The starting design was an 87-residue minibinder directed at a dehydrogenase from Cyanobacteriota, possibly a single domain of that enzyme.

Target sequence: MNDSFPSDIQQSIQQSLQEIALQMGQPLDERAAERLYRDASLLLDGIPCEPLTLARVAGTLLVYQVQNTEPEELEWFKSHVQQCSNDEEVEELIESIHRTDSL

Starting binder: LNIIFIKLYIAFIARLLPVLSSAREYRRAIRHIRRLLKEVDDPEMRKKLKELLKMGKKKLRKAAEEEGESEEEAEEEEEEEEEEEEH

Here is the predicted structure of the unmutated complex.
């Protein structure tokens, strides 16, 4: 479902990325936000997912970028997203990452 | 929990709710909000999440009525909120 989302969904996700990046002190321009959206969409290519799932993948990429996460950890995340078969597996991966970062 | 990821989650929900259109989508958004409420202790974030939950429930009720869906699902969501907040 590479292009299943309407443009207003895409714009909402991109605007959220810009808002969060600004709050983190690392403003994104529109092109960078679009790149994050496309990167997340590419990682999820072939995986049926909700808009919120794509948004969360893109948001995780944003956090890694803003925090200058090591390239190995970023590639780990990307490869594991691509190994998921469905929306629920992607959500579980993201939840695992978020808890590990906190604990 | 990582506060940055929580803020990101809340921001996505806040921007997506107005552009969703189906009862199914609103139910999923409400489920995400409730999951966050079980994990988040920060009062400011909980207040924002409760505002989003109220908005989501309103949109769900309207969407479900327009689609002719069961009112039990909408009422169940409201009853859970009432039980948690009842004093």
């Amino acid at each position: 479902m590479n292009d299943s989302f309407p443009s207003d969904i895409q714009q909402s996700i991109q605007q959220s990325l810009q808002e969060i990046a600004l709050q983190m002190g690392q403003p994104l321009d529109e092109r960078a936000a679009e790149r994050l959206y496309r990167d997340a969409s590419l990682l999820l290519d072939g995986i049926p997912c909700e808009p919120l799932t794509l948004a969360r993948v893109a948001g995780t990429l944003l956090v890694y970028q803003v925090q200058n996460t090591e390239p190995e950890e970023l590639e780990w995340f990307k490869s594991h997203v691509q190994q998921c078969s469905n929306d629920e597996e992607v959500e579980e991966l993201i939840e695992s990452i978020h808890r590990t970062d906190s604990l | 929990l990582n506060i940055i990821f929580i803020k990101l989650y809340i921001a996505f929900i806040a921007r997506l709710l107005p552009v969703l259109s189906s009862a199914r989508e609103y139910r999923r958004a409400i489920r995400h909000i409730r999951r966050l409420l079980k994990e988040v202790d920060d009062p400011e974030m909980r207040k924002k999440l409760k505002e989003l939950l109220k908005m989501g429930k309103k949109k769900l009720r309207k969407a479900a009525e327009e689609e002719g869906e069961s009112e039990e699902e909408a009422e169940e969501e409201e009853e859970e909120e009432e039980e948690e907040e009842e004093h």

Two binder helices formed the interface. On the first, Phe5, Leu8, Ala11, Phe12 and Leu16 lay against a largely nonpolar surface that included the target's Ile20, Leu52, Ala55 and Val63. On the second, Arg28, Arg35 and Glu39 formed salt bridges with the target's Glu50, Glu95 and Arg99, respectively.

All structures and effects described here came from a predictive model, and real binding may differ. Each design was compared with the parent, meaning the best design up to that point.

## Design 1: L1F and I13V

The binder's Leu1, in a loop at the chain's start, only grazed the target's Arg99 and Ser102, while Ile13, in the first helix, touched its Leu52. The takeaway for L1F with I13V was that predicted binding held steady. Phe1 rested on Arg99 and Val13 still reached Leu52, suggesting some freedom in side-chain size at both positions. Neither change was kept.

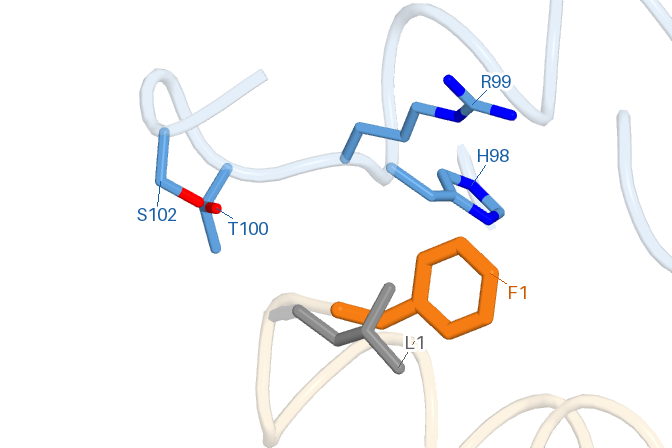
L1F beside the target's Arg99 and Ser102, with the old side chain gray, the new one orange and target residues blue. These views use one predicted model apiece and draw its polar contacts as dashes; the description keeps to bonds found in a majority of the models.

## Design 2: F5T, Y9W and H32F

Phe5 had contacted the target's Val63, His98 and Asp101, Tyr9 had hydrogen-bonded to its Arg56, and His32, in the second helix, had touched its Leu52 and Glu91. Together, F5T, Y9W and H32F were a non-event for modelled binding. Thr5 retained only His98, Trp9 spread across Arg56, Ile94 and His98, and Phe32 met Leu52 and Arg56. The added aromatic packing may have offset the lost contacts. The parent stayed.

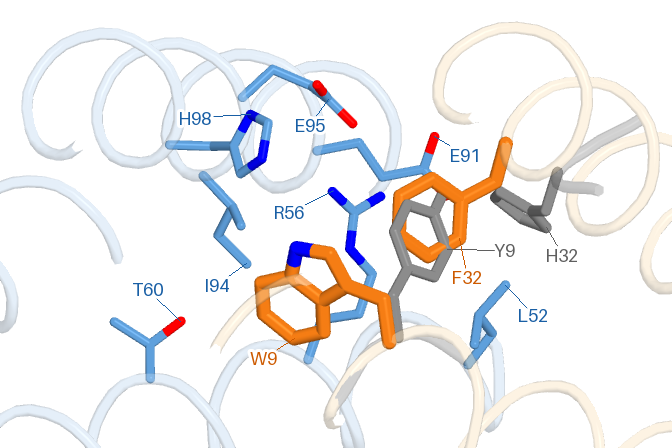
Y9W and H32F near the target's Leu52, Arg56, Ile94 and His98.

## Design 3: L1S and F5M

Leu1 had sat at the fringe of the interface, and Phe5 against the target's Val63, His98 and Asp101. With L1S and F5M, the binder was expected to hold the target just as the parent did. Ser1 brushed the target's Gln67, and Met5 covered its Thr60, Val63 and His98. Flexible methionine seemed a workable substitute for the ring, but the pair was not adopted.

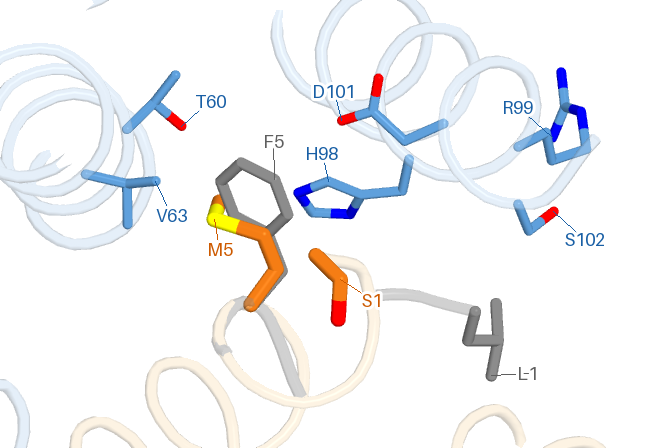
F5M and L1S with the target's Val63, His98 and Arg99.

## Design 4: F5W

F5W enlarged the binder ring that lay on the target's Val63, His98 and Asp101. This variant was predicted to bind about the same. Trp5 added packing on the target's Thr60 and a hydrogen bond to Asp101, while the binder's Glu39 lost its salt bridge. An exposed hydrogen bond often gains little, since water supplied one already. Phe5 remained.

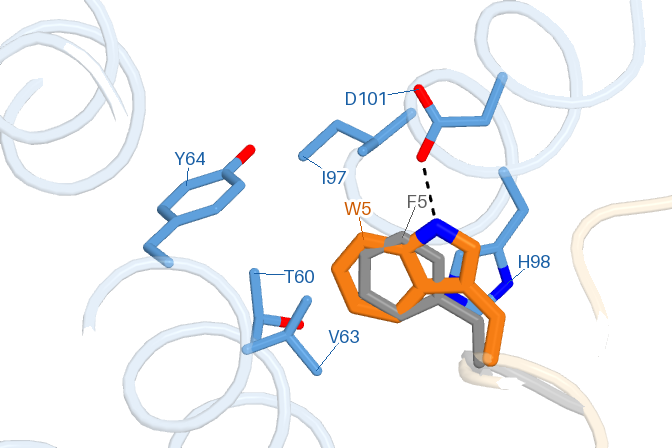
F5W near the target's Thr60, Val63, His98 and Asp101.

## Design 5: L8F, L16I and H32F

Leu8 had packed against the target's Ile20 and Gly59, Leu16 against its Pro51 and Leu52, and His32 against its Leu52 and Glu91. Under L8F, L16I and H32F, computed binding deteriorated. Phe8 extended to the target's Ser16 and Leu17, which the binder's Phe12 had occupied, and Phe12 lost Leu17, Arg56 and Gly59. Ile16 shifted to the target's Ile9, and Phe32 lay on Leu52 and Arg56. Crowding between the rings at 8 and 12 was plausible, though no single change could be blamed. All were dropped.

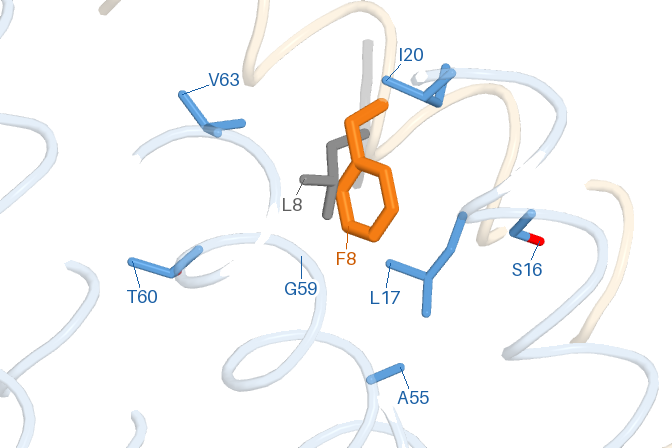
L8F among the target's Ser16, Leu17, Ile20 and Gly59.

## Design 6: L8D

L8D put an acid in place of the binder leucine that touched the target's Ile20 and Gly59. It was a loss for predicted binding. Asp8 could not be placed with confidence, so its contacts were uncertain. A charge on this nonpolar patch would probably shed water without finding a partner. The parent kept Leu8.

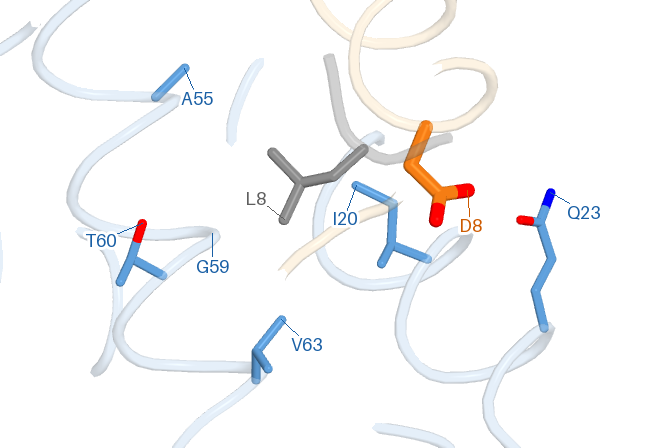
L8D with the target's Ile20, Ala55 and Gly59.

## Design 7: R35K

Arg35, in the binder's second helix, had paired with the target's Glu95 while lying close to its similarly charged Arg56. With R35K, the modelled grip on the target matched the parent's. Lys35 preserved the salt bridge and was no longer close to Arg56. Either positive side chain apparently served, and the change was set aside.

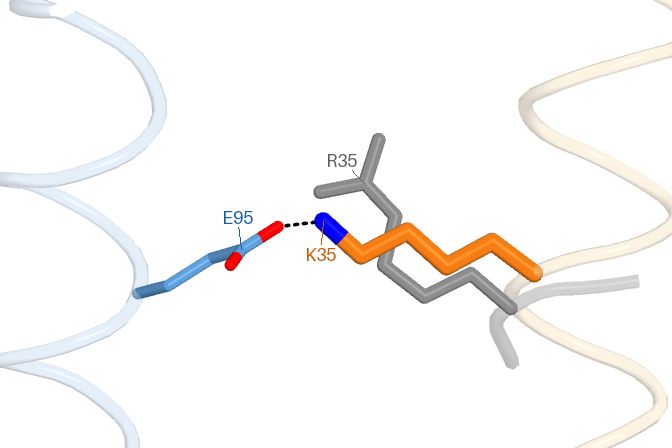
R35K beside the target's Glu95.

## Design 8: F5M, L8A and F12L

Phe5 and Leu8 had covered the target's Val63, His98, Ile20 and Gly59, while Phe12 spanned its Ser16, Leu17, Ile20, Ala55, Arg56 and Gly59. The variant carrying F5M, L8A and F12L was expected to bind worse. Met5 held only Val63, Ala8 only Ile20, and Leu12 retained Ser16, Ile20 and Ala55. Trimming several neighbors at once likely removed too much packing from one helical face, and the design was discarded.

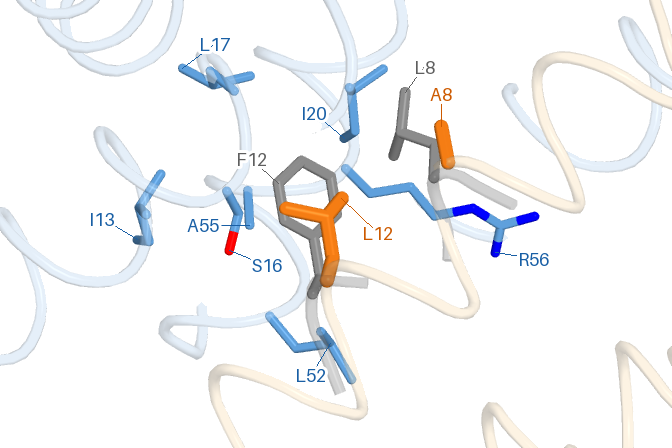
F12L and L8A near the target's Ser16, Ile20 and Ala55.

## Design 9: A11V

Ala11, in the binder's first helix, had reached only the target's Ile20. The takeaway for A11V was that predicted binding improved. Val11 touched the target's Ser16 and Glu19 as well, and the binder's Arg15 gained a backbone hydrogen bond with the target's Ser12, although Glu39 lost its salt bridge. The extra methyl groups probably filled space that alanine had left empty. This design became the parent.

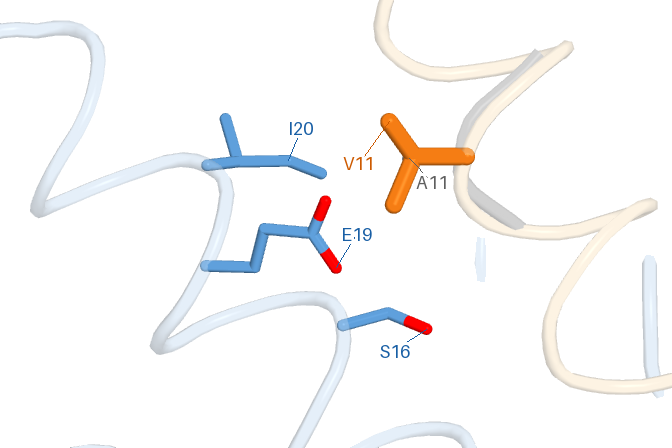
A11V against the target's Ser16, Glu19 and Ile20.

## Design 10: R15H

Besides that backbone bond, Arg15 had hydrogen-bonded to the target's Gln15, packed on its Gln15 and Ser16, and formed a salt bridge with its Glu19. R15H was a gain for modelled binding. His15 kept the backbone bond, lay on Ser12 and Ser16, and hydrogen-bonded to Ser16 and Glu19. A compact polar ring may have suited this stretch of target helix better than a long, mobile charge. His15 was carried forward.

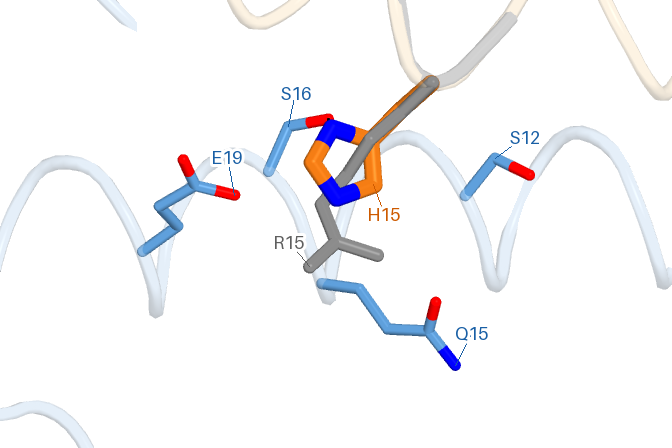
R15H with the target's Ser12, Gln15, Ser16 and Glu19.

## Design 11: F12N

The parent's Phe12 had rested on the target's Ser16, Leu17, Ile20, Ala55 and Gly59. With F12N, the binder was predicted to attach as tightly as the parent. Asn12 touched Ala55 and hydrogen-bonded to Ser16, while the binder's Tyr9 moved its hydrogen bond from the target's Arg56 to His98. Polar contacts may have compensated, but the ring evidently mattered less than its broad footprint implied. The parent was unchanged.

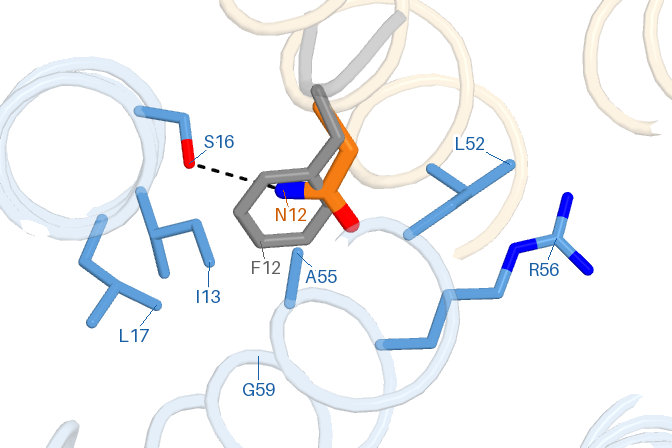
F12N near the target's Ser16, Leu17 and Ala55.

## Design 12: F5Y, L8H and Y9Q

Phe5 had touched the target's Val63 and His98, Leu8 its Ile20 and Gly59, and Tyr9 its Leu52 and Arg56, with a hydrogen bond to the latter. The F5Y, L8H and Y9Q variant was computed to bind better. Tyr5 lay along the target's Ile94, Glu95 and His98, His8 packed on its Ile20 and Met24, and Gln9 maintained the bond to Arg56. Unlike aspartate, histidine can stay neutral and offer a flat packing face, which may explain its fit at position 8. The credit could not be divided, and all three changes entered the parent.

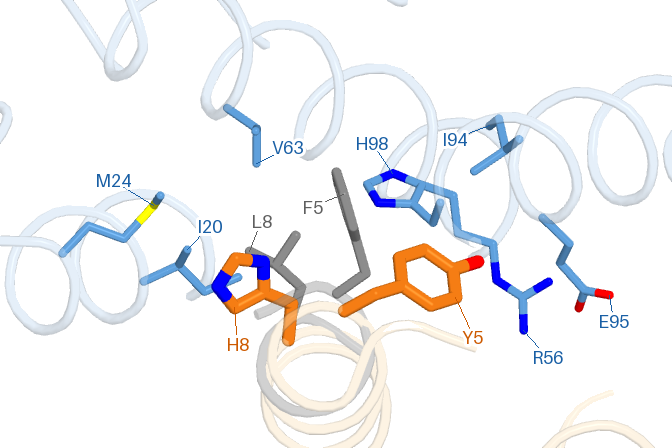
F5Y and L8H with the target's Ile20, Met24, Ile94 and His98.

## Design 13: V11W

Val11 had nestled among the target's Ser16, Glu19 and Ile20. With V11W, predicted binding deteriorated. Trp11 lay on the target's Glu19 and Gln23, having left Ser16 and Ile20, and the binder's His8 lost touch with the target's Met24. The space seemed to need more than alanine but much less than tryptophan. Val11 stayed.

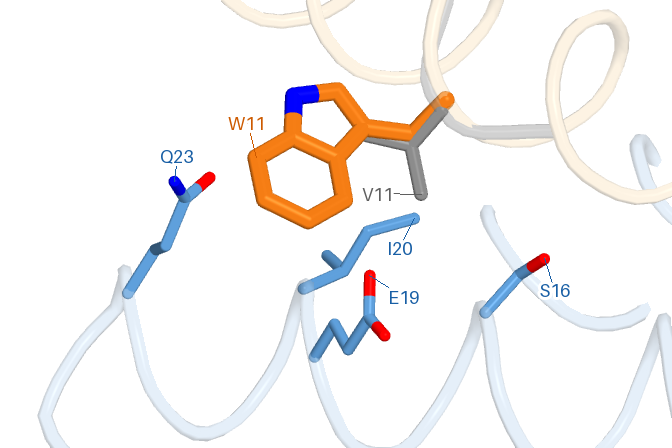
V11W near the target's Ser16, Glu19, Ile20 and Gln23.

## Design 14: R28L and S70D

Arg28, in the second helix, had packed on the target's Glu50 and Asp87 and formed a salt bridge with Asp87. The binder's Ser70, in a loop, had no lasting target contact. R28L with S70D was a gain for expected binding. Leu28 lay against Glu50, and Asp70 remained off the interface. The binder's His32 gained a hydrogen bond to Glu50, while its Arg24 lost a salt bridge there. These contacts did not clearly explain the improvement. Both changes were kept.

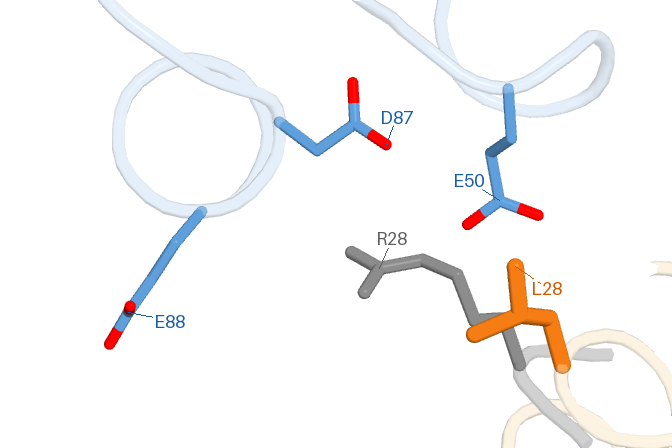
R28L beside the target's Glu50, Asp87 and Glu88.

## Design 15: L1S and F12I

Leu1 had come to rest on the target's Glu95 and Arg99, and Phe12 on its Ser16, Leu17, Ile20, Leu52, Ala55 and Gly59. With L1S and F12I, the binder was predicted to grip the target more tightly. Ser1 made no stable contact, and Ile12 touched just Ile20 and Ala55. The binder's Tyr5 took over the Arg56 hydrogen bond from Gln9, His8 reached the target's Met24, and Leu20 met its Pro51. A smaller residue at 12 may have let the helix settle differently, but neither change was tested alone. This became the parent.

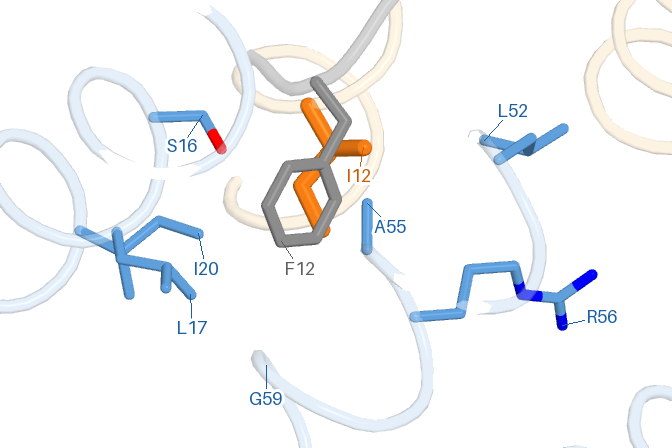
F12I with the target's Ile20, Leu52 and Ala55.

## Design 16: E39A

The parent's Glu39, in the second helix, had sat near the target's Glu95, another negative charge. The E39A variant was modelled as binding about the same. Ala39 only skimmed the target's Thr100. Water probably screened the repulsion at this edge, leaving little to gain. Glu39 was retained.

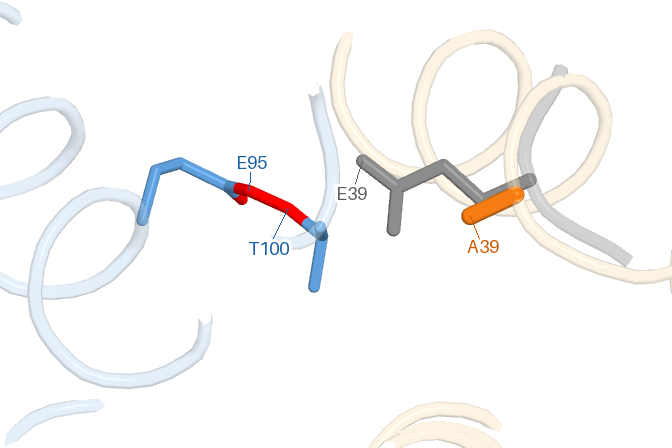
E39A near the target's Glu95 and Thr100.

## Design 17: R31N

Arg31, on the same binder helix, had formed salt bridges with the target's Glu88 and Glu91. After R31N, predicted binding held steady. Asn31 made no persistent target contact, so those bridges had presumably contributed little, as is common for exposed ion pairs. The change was not adopted.

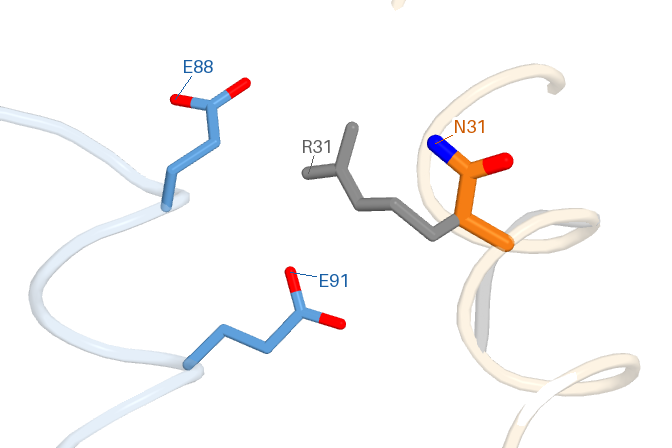
R31N with the target's Glu88 and Glu91.

## Design 18: E25S

The binder's Glu25, early in the second helix, had packed on the target's Pro51 and on its Glu50, despite their shared charge. E25S was a non-event for computed binding. Ser25 and the binder's Ser22 both hydrogen-bonded to Glu50, but Arg24 lost its salt bridge to that residue. Gains and losses may have canceled, and the parent stood.

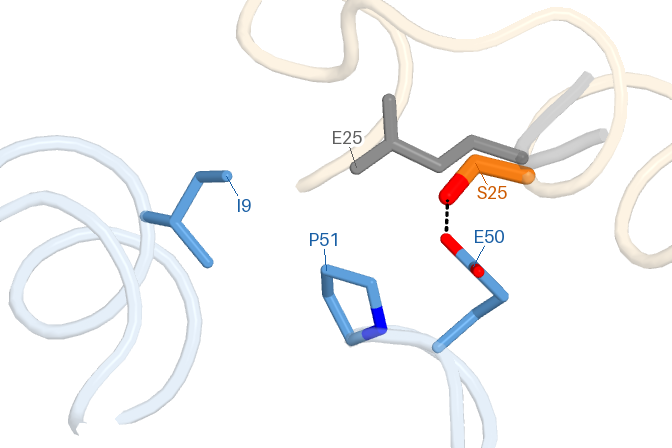
E25S beside the target's Glu50 and Pro51.

## Design 19: V19I

Val19, in the loop between the two binding helices, had touched the target's Asp8 and Ile9. With V19I, the binder was expected to bind much like the parent. Ile19 contacted only Ile9, which the binder's Leu16 now reached too, while His15 lost its packing on the target's Ser12. The extra carbon seemed merely to redistribute contacts, and Val19 stayed.

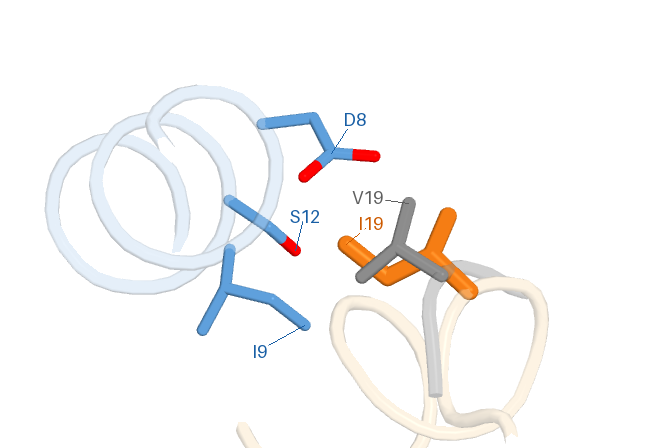
V19I near the target's Asp8, Ile9 and Ser12.

## What the target wanted

The best binder was design 15, which carried L1S, F5Y, L8H, Y9Q, A11V, F12I, R15H, R28L and S70D. It was predicted to bind far better than the starting design, and its interface was modelled with confidence.

Final binder: SNIIYIKHQIVIIAHLLPVLSSAREYRLAIRHIRRLLKEVDDPEMRKKLKELLKMGKKKLRKAAEEEGEDEEEAEEEEEEEEEEEEH

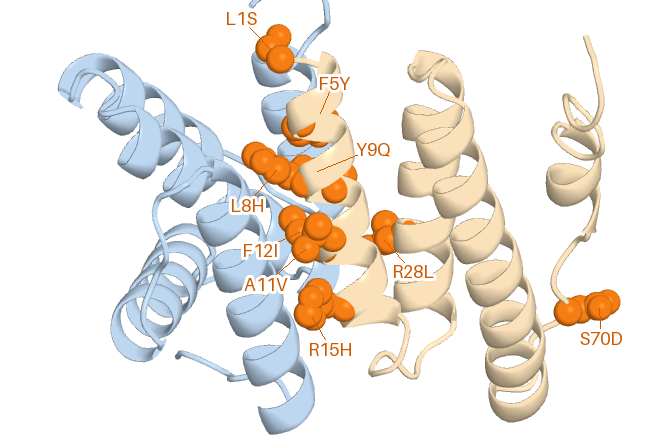
The whole final complex, with the target pale blue, the binder pale orange and side chains that differ from the start as orange spheres.

The predictions favored a close fit between the binder's first helix and the target surface from Ser12 to Met24. The clearest preferences, each shown by a single change, were a small branched nonpolar residue at binder position 11 and a compact hydrogen-bonding ring at 15. His8 and Ile12 joined Val11 around the target's Ile20, and Tyr5 linked its Arg56 and His98, although these residues were favored only in combinations. Positions 5 and 12 accepted varied side chains. The binder's Leu16 and Leu20 supplied nonpolar cover around the target's Pro51.

The second helix faced an acidic area including the target's Glu50, Asp87, Glu88 and Glu91, yet the predictions gave little reward for tuning charges at binder positions 25, 31, 35 or 39. Leucine served at 28 in place of arginine. What the predictions disfavored was a negative charge at 8, a bulky ring at 11, shrinking 5, 8 and 12 together, and the combination of Phe8, Ile16 and Phe32. Overall, they favored side chains sized to their space over those that simply reached the most target residues.